Sequence changes in a nanobody against a Rufibacter DUF7674 protein

The target was a DUF7674 domain-containing protein from Rufibacter: MINWEYYKKPNSIDKDKAIELITSSIPDLKKRWDIYKSKEYADYSTERNDYIDIGEVARYIVEKAKAKKTNGFTSFFDSVETVLANGDVDTINLLVVGLLEDIQNISSGEKDIDYHKDFDIWLRPKTKEAWEQIIQFWEGEH

The starting nanobody, numbered sequentially along its chain, was: DVQLQESGGGLVQAGGSLRLSCAASGSLTSFLYTGWWRQAPGKEREFVARIKIGGSIKLADSVKGRFTISIDSAENTLALQMNRLKPEDTAVYYCFAMDNNIYWGQGTQVTVSS

Modelled complex:
Amino acid sequence: MINWEYYKKPNSIDKDKAIELITSSIPDLKKRWDIYKSKEYADYSTERNDYIDIGEVARYIVEKAKAKKTNGFTSFFDSVETVLANGDVDTINLLVVGLLEDIQNISSGEKDIDYHKDFDIWLRPKTKEAWEQIIQFWEGEH
Amino acid sequence: DVQLQESGGGLVQAGGSLRLSCAASGSLTSFLYTGWWRQAPGKEREFVARIKIGGSIKLADSVKGRFTISIDSAENTLALQMNRLKPEDTAVYYCFAMDNNIYWGQGTQVTVSS
Repeated sequence: MINWEYYKKPNSIDKDKAIELITSSIPDLKKRWDIYKSKEYADYSTERNDYIDIGEVARYIVEKAKAKKTNGFTSFFDSVETVLANGDVDTINLLVVGLLEDIQNISSGEKDIDYHKDFDIWLRPKTKEAWEQIIQFWEGEH
Repeated sequence: DVQLQESGGGLVQAGGSLRLSCAASGSLTSFLYTGWWRQAPGKEREFVARIKIGGSIKLADSVKGRFTISIDSAENTLALQMNRLKPEDTAVYYCFAMDNNIYWGQGTQVTVSS
């Protein structure tokens, strides 16, 4: 896993800003996200859980990959890279453990997607490192 | 430091069941991951099952349909229910938890006789 021993930096991207950046990177994703939030939190007593919610973004990405409708992926993964480069520890954890691993897990259920290689062209350096560390942790030798 | 203590291992005939438990000194629902790995003699440690923060579960293909993983939040214990055990399931089973660090239990022996 990525080393999470970072201290909080001034002006680090927090989870709220990260979610805003990620979901706004593709207009169609933003619409889907807004619908999801309005339905999921229609009952105001529902406790916020970012790790559950970020799964909706992961499902969107895998659905588009499956359909080969990937014209938004450059913008999306550039936003992920920005957050990984500038995020606080909690935000990096949300993206790596939440978002990236969810994309891999959902993809593993799709016979036409190989998450070991099919996203590579969009993975910028920090994202690629995190992506490969998740794979190594669960699938590598220990 | 977080301390993990496994229990419930033992000897069982093929087709039988065992339930492993892991007691933790820290809140299990607060870790990024909690789960089980196993190591058979002469082999590398291999993934068995985990629960991700948020509740999502992943099982290794070799145990899907036979093993179930759960957290009892009130007792703060992680459980692995192992059904239809095979000789190939013979291993030391390790509880693990992860936050910014990785924590391992000491392991508990499971032996499945034919």

Every structure and binding effect described here was predicted by computation, and none was measured.

The first candidate was p.Ile53Tyr + p.Phe96Tyr + p.Asn100Trp. In the starting parent, Ile53 in CDR2 rested on target Tyr51, while in CDR3 Phe96 lay against target Phe137 and Trp138, and Asn100 grazed target Trp4, Val89 and Asn93. Predicted affinity was much lower. No reliable bound arrangement emerged, so crowding by three larger side chains was only a guess.

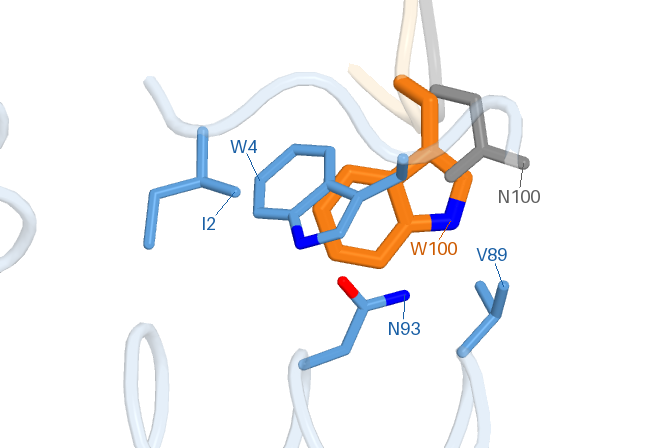
The p.Asn100Trp change overlaid on the parent's pose near target Trp4, Val89 and Asn93, with the old side chain gray, the new one orange and target residues blue. The close-ups each come from a single predicted structure, whose polar contacts are dashed; the text counts only contacts that most of the models share.

Next came p.Tyr33Asp + p.Lys52Ser + p.Asn100Val. Tyr33 in CDR1 touched target Val97 and Trp138 and hydrogen-bonded to Glu101. Lys52 in CDR2 formed salt bridges with target Glu101 and Asp102 and bonded to the Val97 backbone. The set was predicted to weaken binding greatly. Ser52 bonded to target Asn105 instead, and Asp33 sat near target Glu101. Removing a positive charge and adding a negative one probably suited this acidic patch poorly.

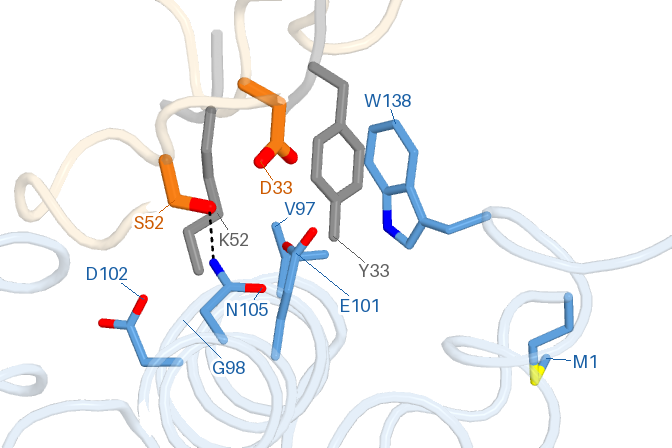
The p.Lys52Ser and p.Tyr33Asp changes with target Glu101, Asp102, Asn105 and Trp138.

In p.Leu32Val + p.Arg50Trp + p.Ile53Trp, the CDR1 leucine had nestled against target Tyr51, Asn93 and Val97, and the CDR2 arginine had paired with target Glu101 while leaning on Trp138. The modelled interface deteriorated severely. The nanobody could not be placed with confidence, though tryptophan could not have supplied the arginine's charge.

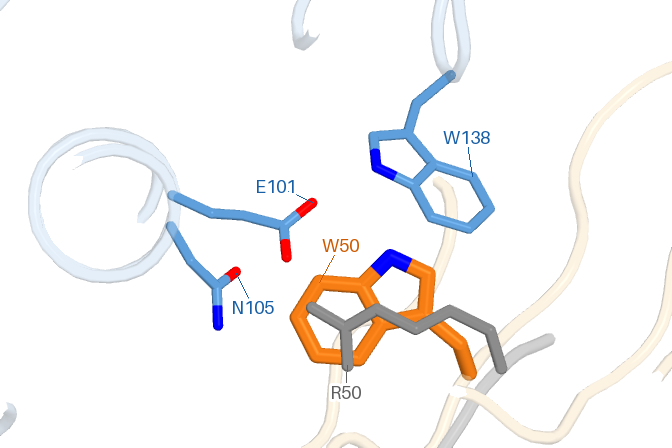
The p.Arg50Trp change beside target Glu101, Asn105 and Trp138.

The candidate p.Tyr33Trp + p.Lys52Arg + p.Phe96Val enlarged two partners of target Glu101 and shrank the residue facing target Phe137 and Trp138. Predicted affinity was far lower, and the nanobody shifted. Arg52 kept both salt bridges and Trp33 met the two target rings, but Val96 made no lasting contact. The redistributed bulk may have spoiled the fit.

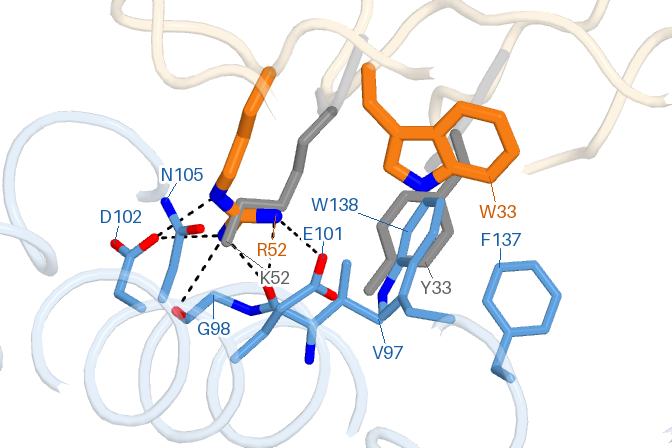
The p.Lys52Arg and p.Tyr33Trp changes with target Glu101, Asp102, Phe137 and Trp138.

With p.Arg50Val + p.Lys52Tyr + p.Met98Leu, both basic partners of target Glu101 were replaced, along with a CDR3 methionine touching target Trp4 and Phe137. This was predicted to diminish binding sharply. There was no dependable pose to inspect, but losing the salt bridges was a plausible cause.

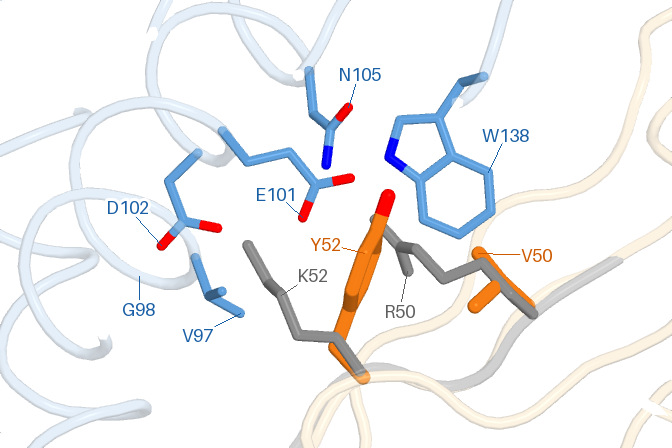
The p.Lys52Tyr and p.Arg50Val changes overlaid on the parent's pose near target Glu101 and Asp102.

Another candidate, p.Tyr33Phe + p.Arg50Met + p.Ile53Tyr, altered two polar contacts with target Glu101 and a nonpolar one with target Tyr51. Predicted binding weakened greatly. In a shifted pose, Phe33 and Met50 both touched target Phe137, Tyr53 bonded to target Asp90, and binder Lys52 lost its bond to the target backbone. The new contacts apparently could not replace the original polar anchors.

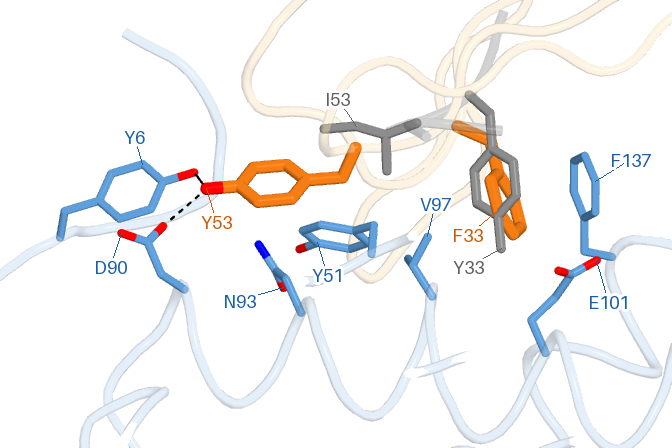
The p.Tyr33Phe and p.Ile53Tyr changes with target Asp90, Asn93, Val97 and Phe137.

The set p.Leu32Phe + p.Tyr33Val + p.Asp99Ile changed the CDR1 pair over target Val97 and a CDR3 aspartate with no persistent target contact. Predicted affinity was much lower. Without a trustworthy pose, poor CDR1 packing could not be distinguished from an effect on CDR3 shape.

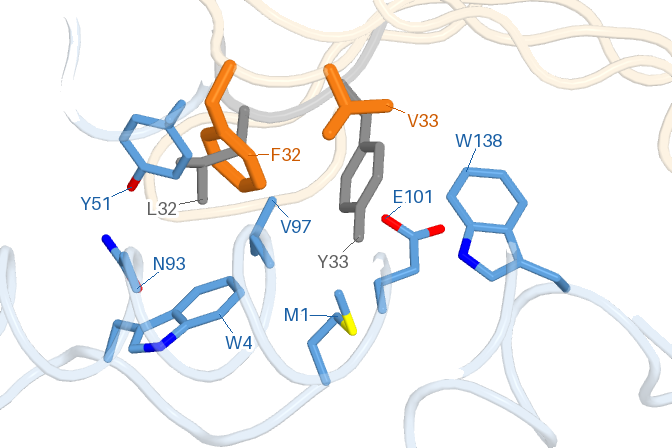
The p.Leu32Phe and p.Tyr33Val changes overlaid on the parent's pose near target Tyr51, Val97 and Trp138.

In p.Tyr33Phe + p.Arg50Gly + p.Lys58Arg, two partners of target Glu101 changed alongside a CDR2 lysine that only brushed target Asn105. The modelled interface deteriorated badly, and the pose moved. Gly50 lost touch with the target, while Arg58 took over the contacts with target Glu101 and Trp138. An arginine reaching in from elsewhere seemed a poor substitute, although glycine may also have loosened the backbone.

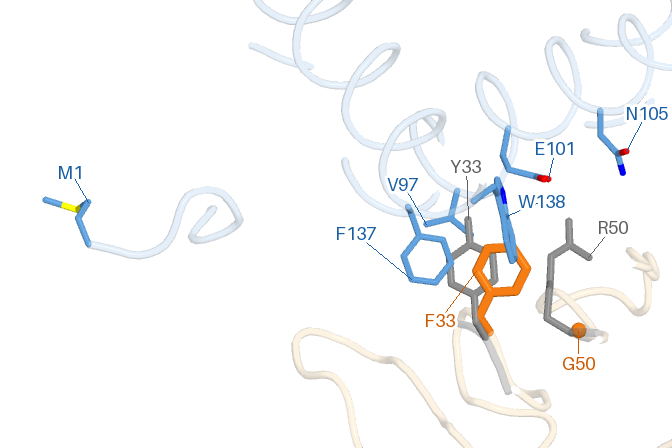
The p.Tyr33Phe and p.Arg50Gly changes with target Val97, Glu101 and Trp138.

Then p.Ile53Pro + p.Lys58Arg + p.Phe96Asp replaced the residues facing target Tyr51, Asn105 and the Phe137/Trp138 pair, respectively. It was predicted to weaken binding drastically, and no convincing complex formed. A carboxylate against aromatic rings could have been costly, as could a proline constraining CDR2.

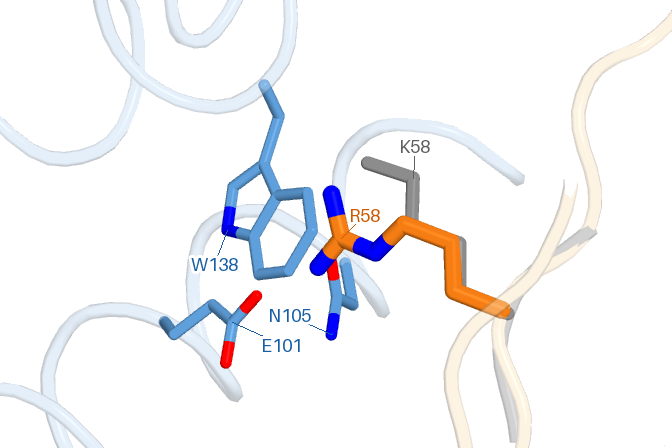
The p.Lys58Arg change overlaid on the parent's pose near target Glu101, Asn105 and Trp138.

In p.Thr29Phe + p.Lys52Arg + p.Asn101Thr, only the lysine had steady contacts, with target Val97, Glu101 and Asp102. Predicted affinity came out far lower. Phe29 in CDR1 and Thr101 in CDR3 stayed off the interface. Arg52 bridged to target Asp102, but neither it nor binder Arg50 now paired with target Glu101. That suggested side-chain shape mattered here as well as charge, though the change was not isolated.

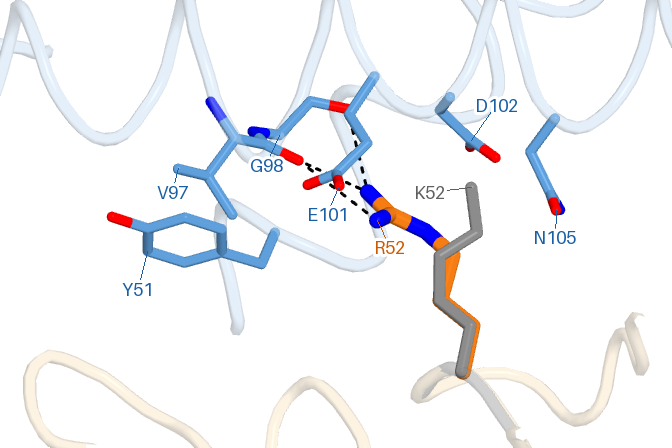
The p.Lys52Arg change near target Val97, Gly98, Glu101 and Asp102, with the parent overlaid on the new pose.

The candidate p.Tyr33Arg + p.Phe96Leu + p.Asn100Gln exchanged two aromatic neighbors of target Trp138 and the peripheral CDR3 asparagine. Predicted binding diminished steeply. Arg33 gained a salt bridge to target Glu101 while binder Lys52 lost its own, and Leu96 scarcely reached target Phe137. Competition for one carboxylate and thinner packing were both possible reasons.

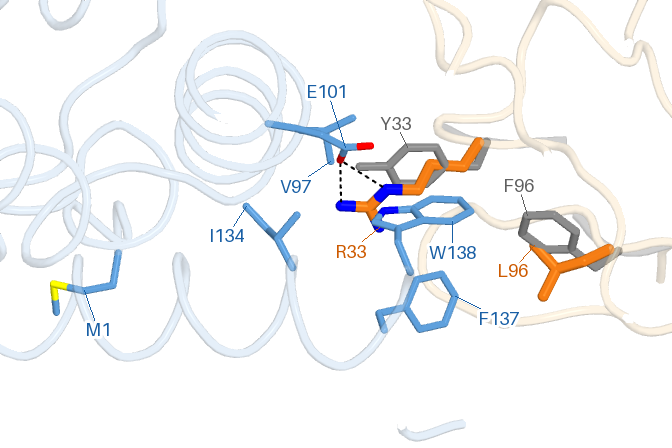
The p.Tyr33Arg and p.Phe96Leu changes with target Glu101, Phe137 and Trp138.

With p.Thr29Leu + p.Leu32Phe + p.Asn101Pro, two noncontacting residues changed along with the leucine on target Tyr51, Asn93 and Val97. Predicted affinity was lower. Phe32 no longer touched target Tyr51, and binder Lys52 lost its bridge to target Glu101, although binder Lys58 gained one to target Glu139. The larger ring may have nudged the central contacts out of line.

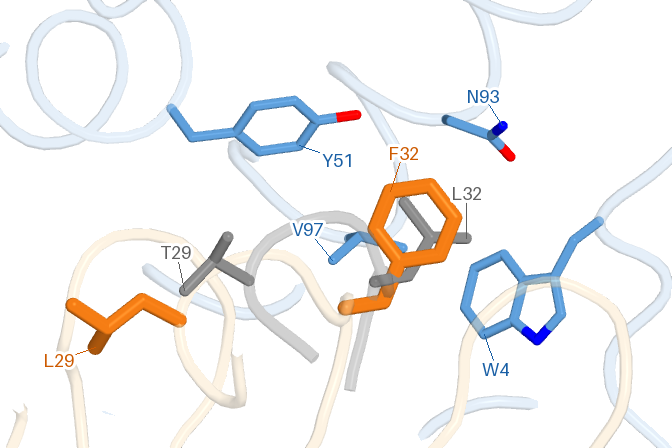
The p.Leu32Phe and p.Thr29Leu changes with target Tyr51, Asn93 and Val97.

The set p.Tyr33Thr + p.Gly54Ser + p.Phe96Tyr involved two rings on target Trp138 and a CDR2 glycine skimming target Asn49, Tyr51 and Ile52. The modelled interface deteriorated. Ser54 bonded to target Asp102, but Thr33 and Tyr96 held only target Trp138, and binder Arg50 lost its salt bridge. The added hydrogen bonding probably did not repay those losses.

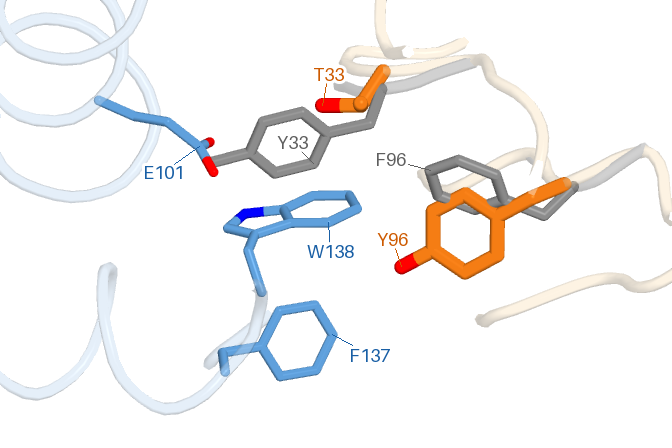
The p.Tyr33Thr and p.Phe96Tyr changes near target Glu101, Phe137 and Trp138, with the parent overlaid on the new pose.

In p.Lys58Gln + p.Met98Trp + p.Asn100Arg, two lightly engaged residues changed with the methionine on target Trp4 and Phe137. This was predicted to weaken binding greatly. Trp98 lay against target Val97 and Phe137, and Arg100 paired with target Asp90, while binder Ile53 left target Tyr51. These contacts did not explain so large a decline.

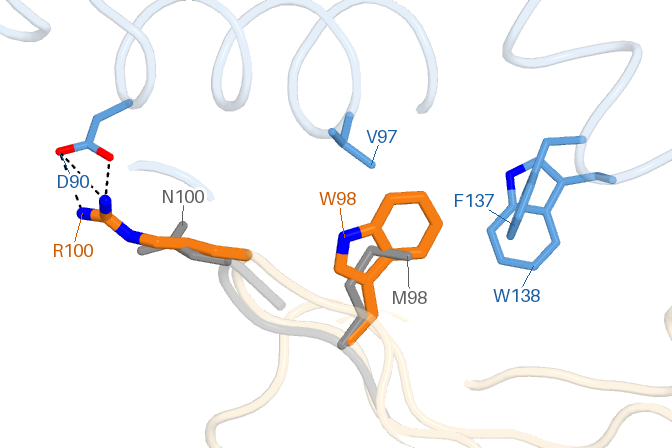
The p.Met98Trp and p.Asn100Arg changes near target Asp90, Val97 and Phe137, with the parent overlaid on the new pose.

The candidate p.Leu32Ile + p.Tyr33Leu + p.Ile57Leu changed the CDR1 pair spanning target Tyr51, Asn93, Val97, Glu101 and Trp138, plus a noncontacting CDR2 residue. Predicted affinity was higher, and all three changes passed into the new parent. Ile32 kept target Tyr51, Leu57 brushed target Asn105, and Leu33 held target Val97 and Trp138 without the hydrogen bond to Glu101. Binder Lys52 lost its packing on target Val97 but gained a bond to the Gly98 backbone, while binder Ile53 and Lys58 reached target Ile52 and Trp138, respectively. A slimmer but still nonpolar CDR1 may have let CDR2 settle better, though no single change could be credited.

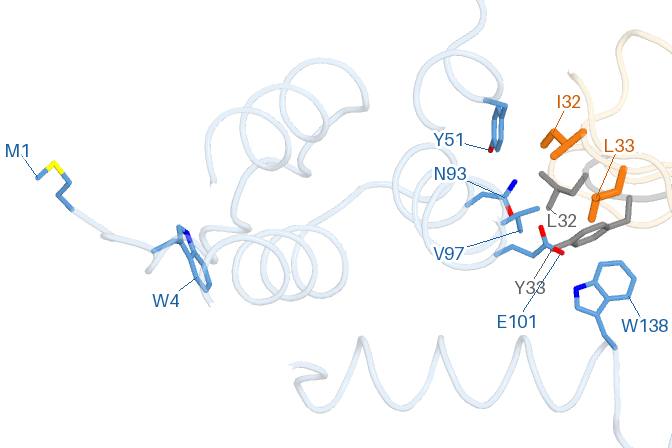
The p.Tyr33Leu and p.Leu32Ile changes with target Tyr51, Val97, Glu101 and Trp138.

On that parent, p.Thr29Leu + p.Ser30Asp + p.Asn100Tyr altered two CDR1 residues off the interface and the asparagine, which now hydrogen-bonded to target Asp90 and Asn93. Predicted affinity was essentially unchanged, so the parent stayed. Tyr100 touched both target residues and kept the bond to Asp90, perhaps an even trade of a hydrogen bond for packing.

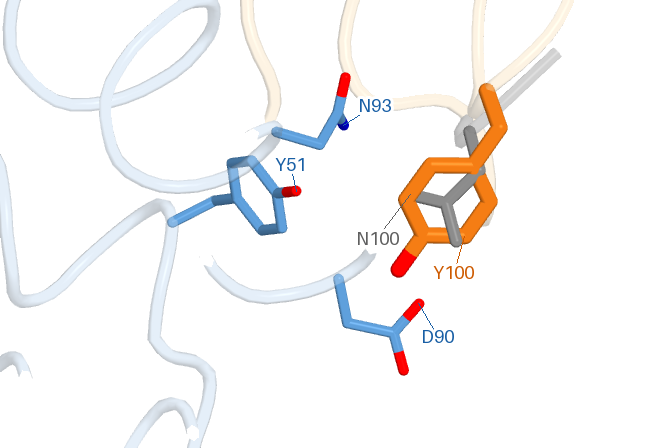
The p.Asn100Tyr change with target Tyr51, Asp90 and Asn93.

In p.Ile53Val + p.Asn100Leu + p.Ile102Leu, the same asparagine changed with a CDR2 isoleucine on target Tyr51 and Ile52 and a CDR3 isoleucine on target Phe137. The combination was predicted to boost binding and was carried forward. Val53 retained target Ile52, Leu100 rested on target Asn93, Leu102 stayed on target Phe137, and binder Lys58 gained contact with target Asn105. Leucine sheds water more cheaply than asparagine, which may have offset the lost hydrogen bonds, but the three contributions could not be separated.

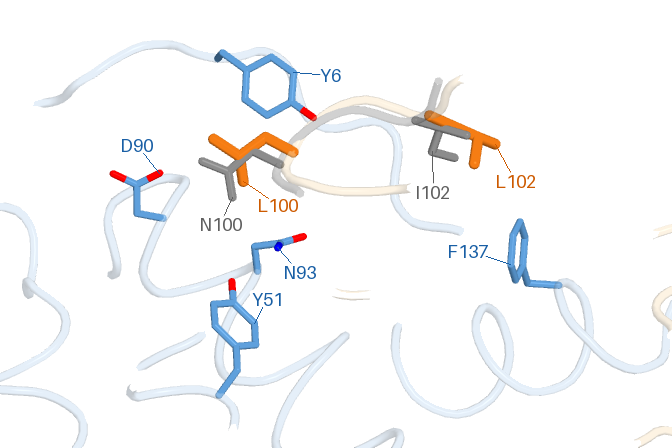
The p.Asn100Leu and p.Ile102Leu changes with target Asp90, Asn93 and Phe137.

The best design overall, with higher predicted affinity than the start and a confidently modelled interface, carried p.Leu32Ile + p.Tyr33Leu + p.Ile53Val + p.Ile57Leu + p.Asn100Leu + p.Ile102Leu: DVQLQESGGGLVQAGGSLRLSCAASGSLTSFILTGWWRQAPGKEREFVARIKVGGSLKLADSVKGRFTISIDSAENTLALQMNRLKPEDTAVYYCFAMDLNLYWGQGTQVTVSS

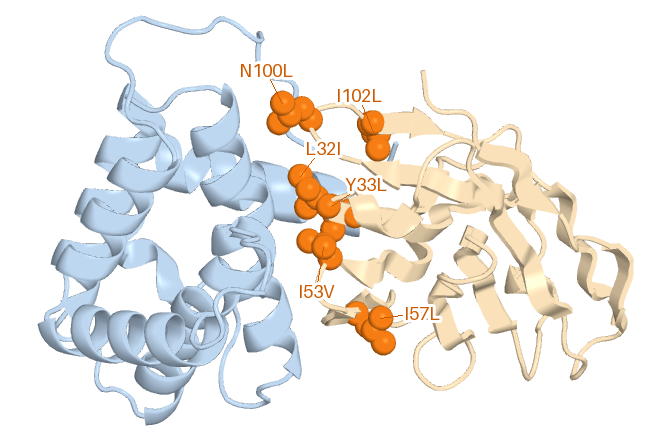
The whole final complex, with the target pale blue, the nanobody pale orange and side chains that differ from the start as orange spheres.

The predictions favored a binder with two precisely placed positive charges: Arg50 on target Glu101, and Lys52 on target Glu101, Asp102 and the backbone of Val97 and Gly98. Every candidate that replaced either had much lower predicted affinity, even with arginine for lysine, although other changes always came along.

Around those charges, the predictions favored nonpolar cover for target Phe137 and Trp138, supplied by the binder's framework Trp37 and Phe47 together with its Leu33, Phe96, Met98 and Leu102. Modest aliphatic side chains at binder positions 32, 53 and 100 suited target Tyr51, Ile52 and Asn93, respectively. The combinations to avoid included those with aromatic rings at binder positions 32, 53 or 98, an acid at 33, or any of the tested replacements for Phe96. New salt bridges did not ensure higher predicted affinity, and the predicted gains came from adjusting nonpolar shape while the central charges stayed in place.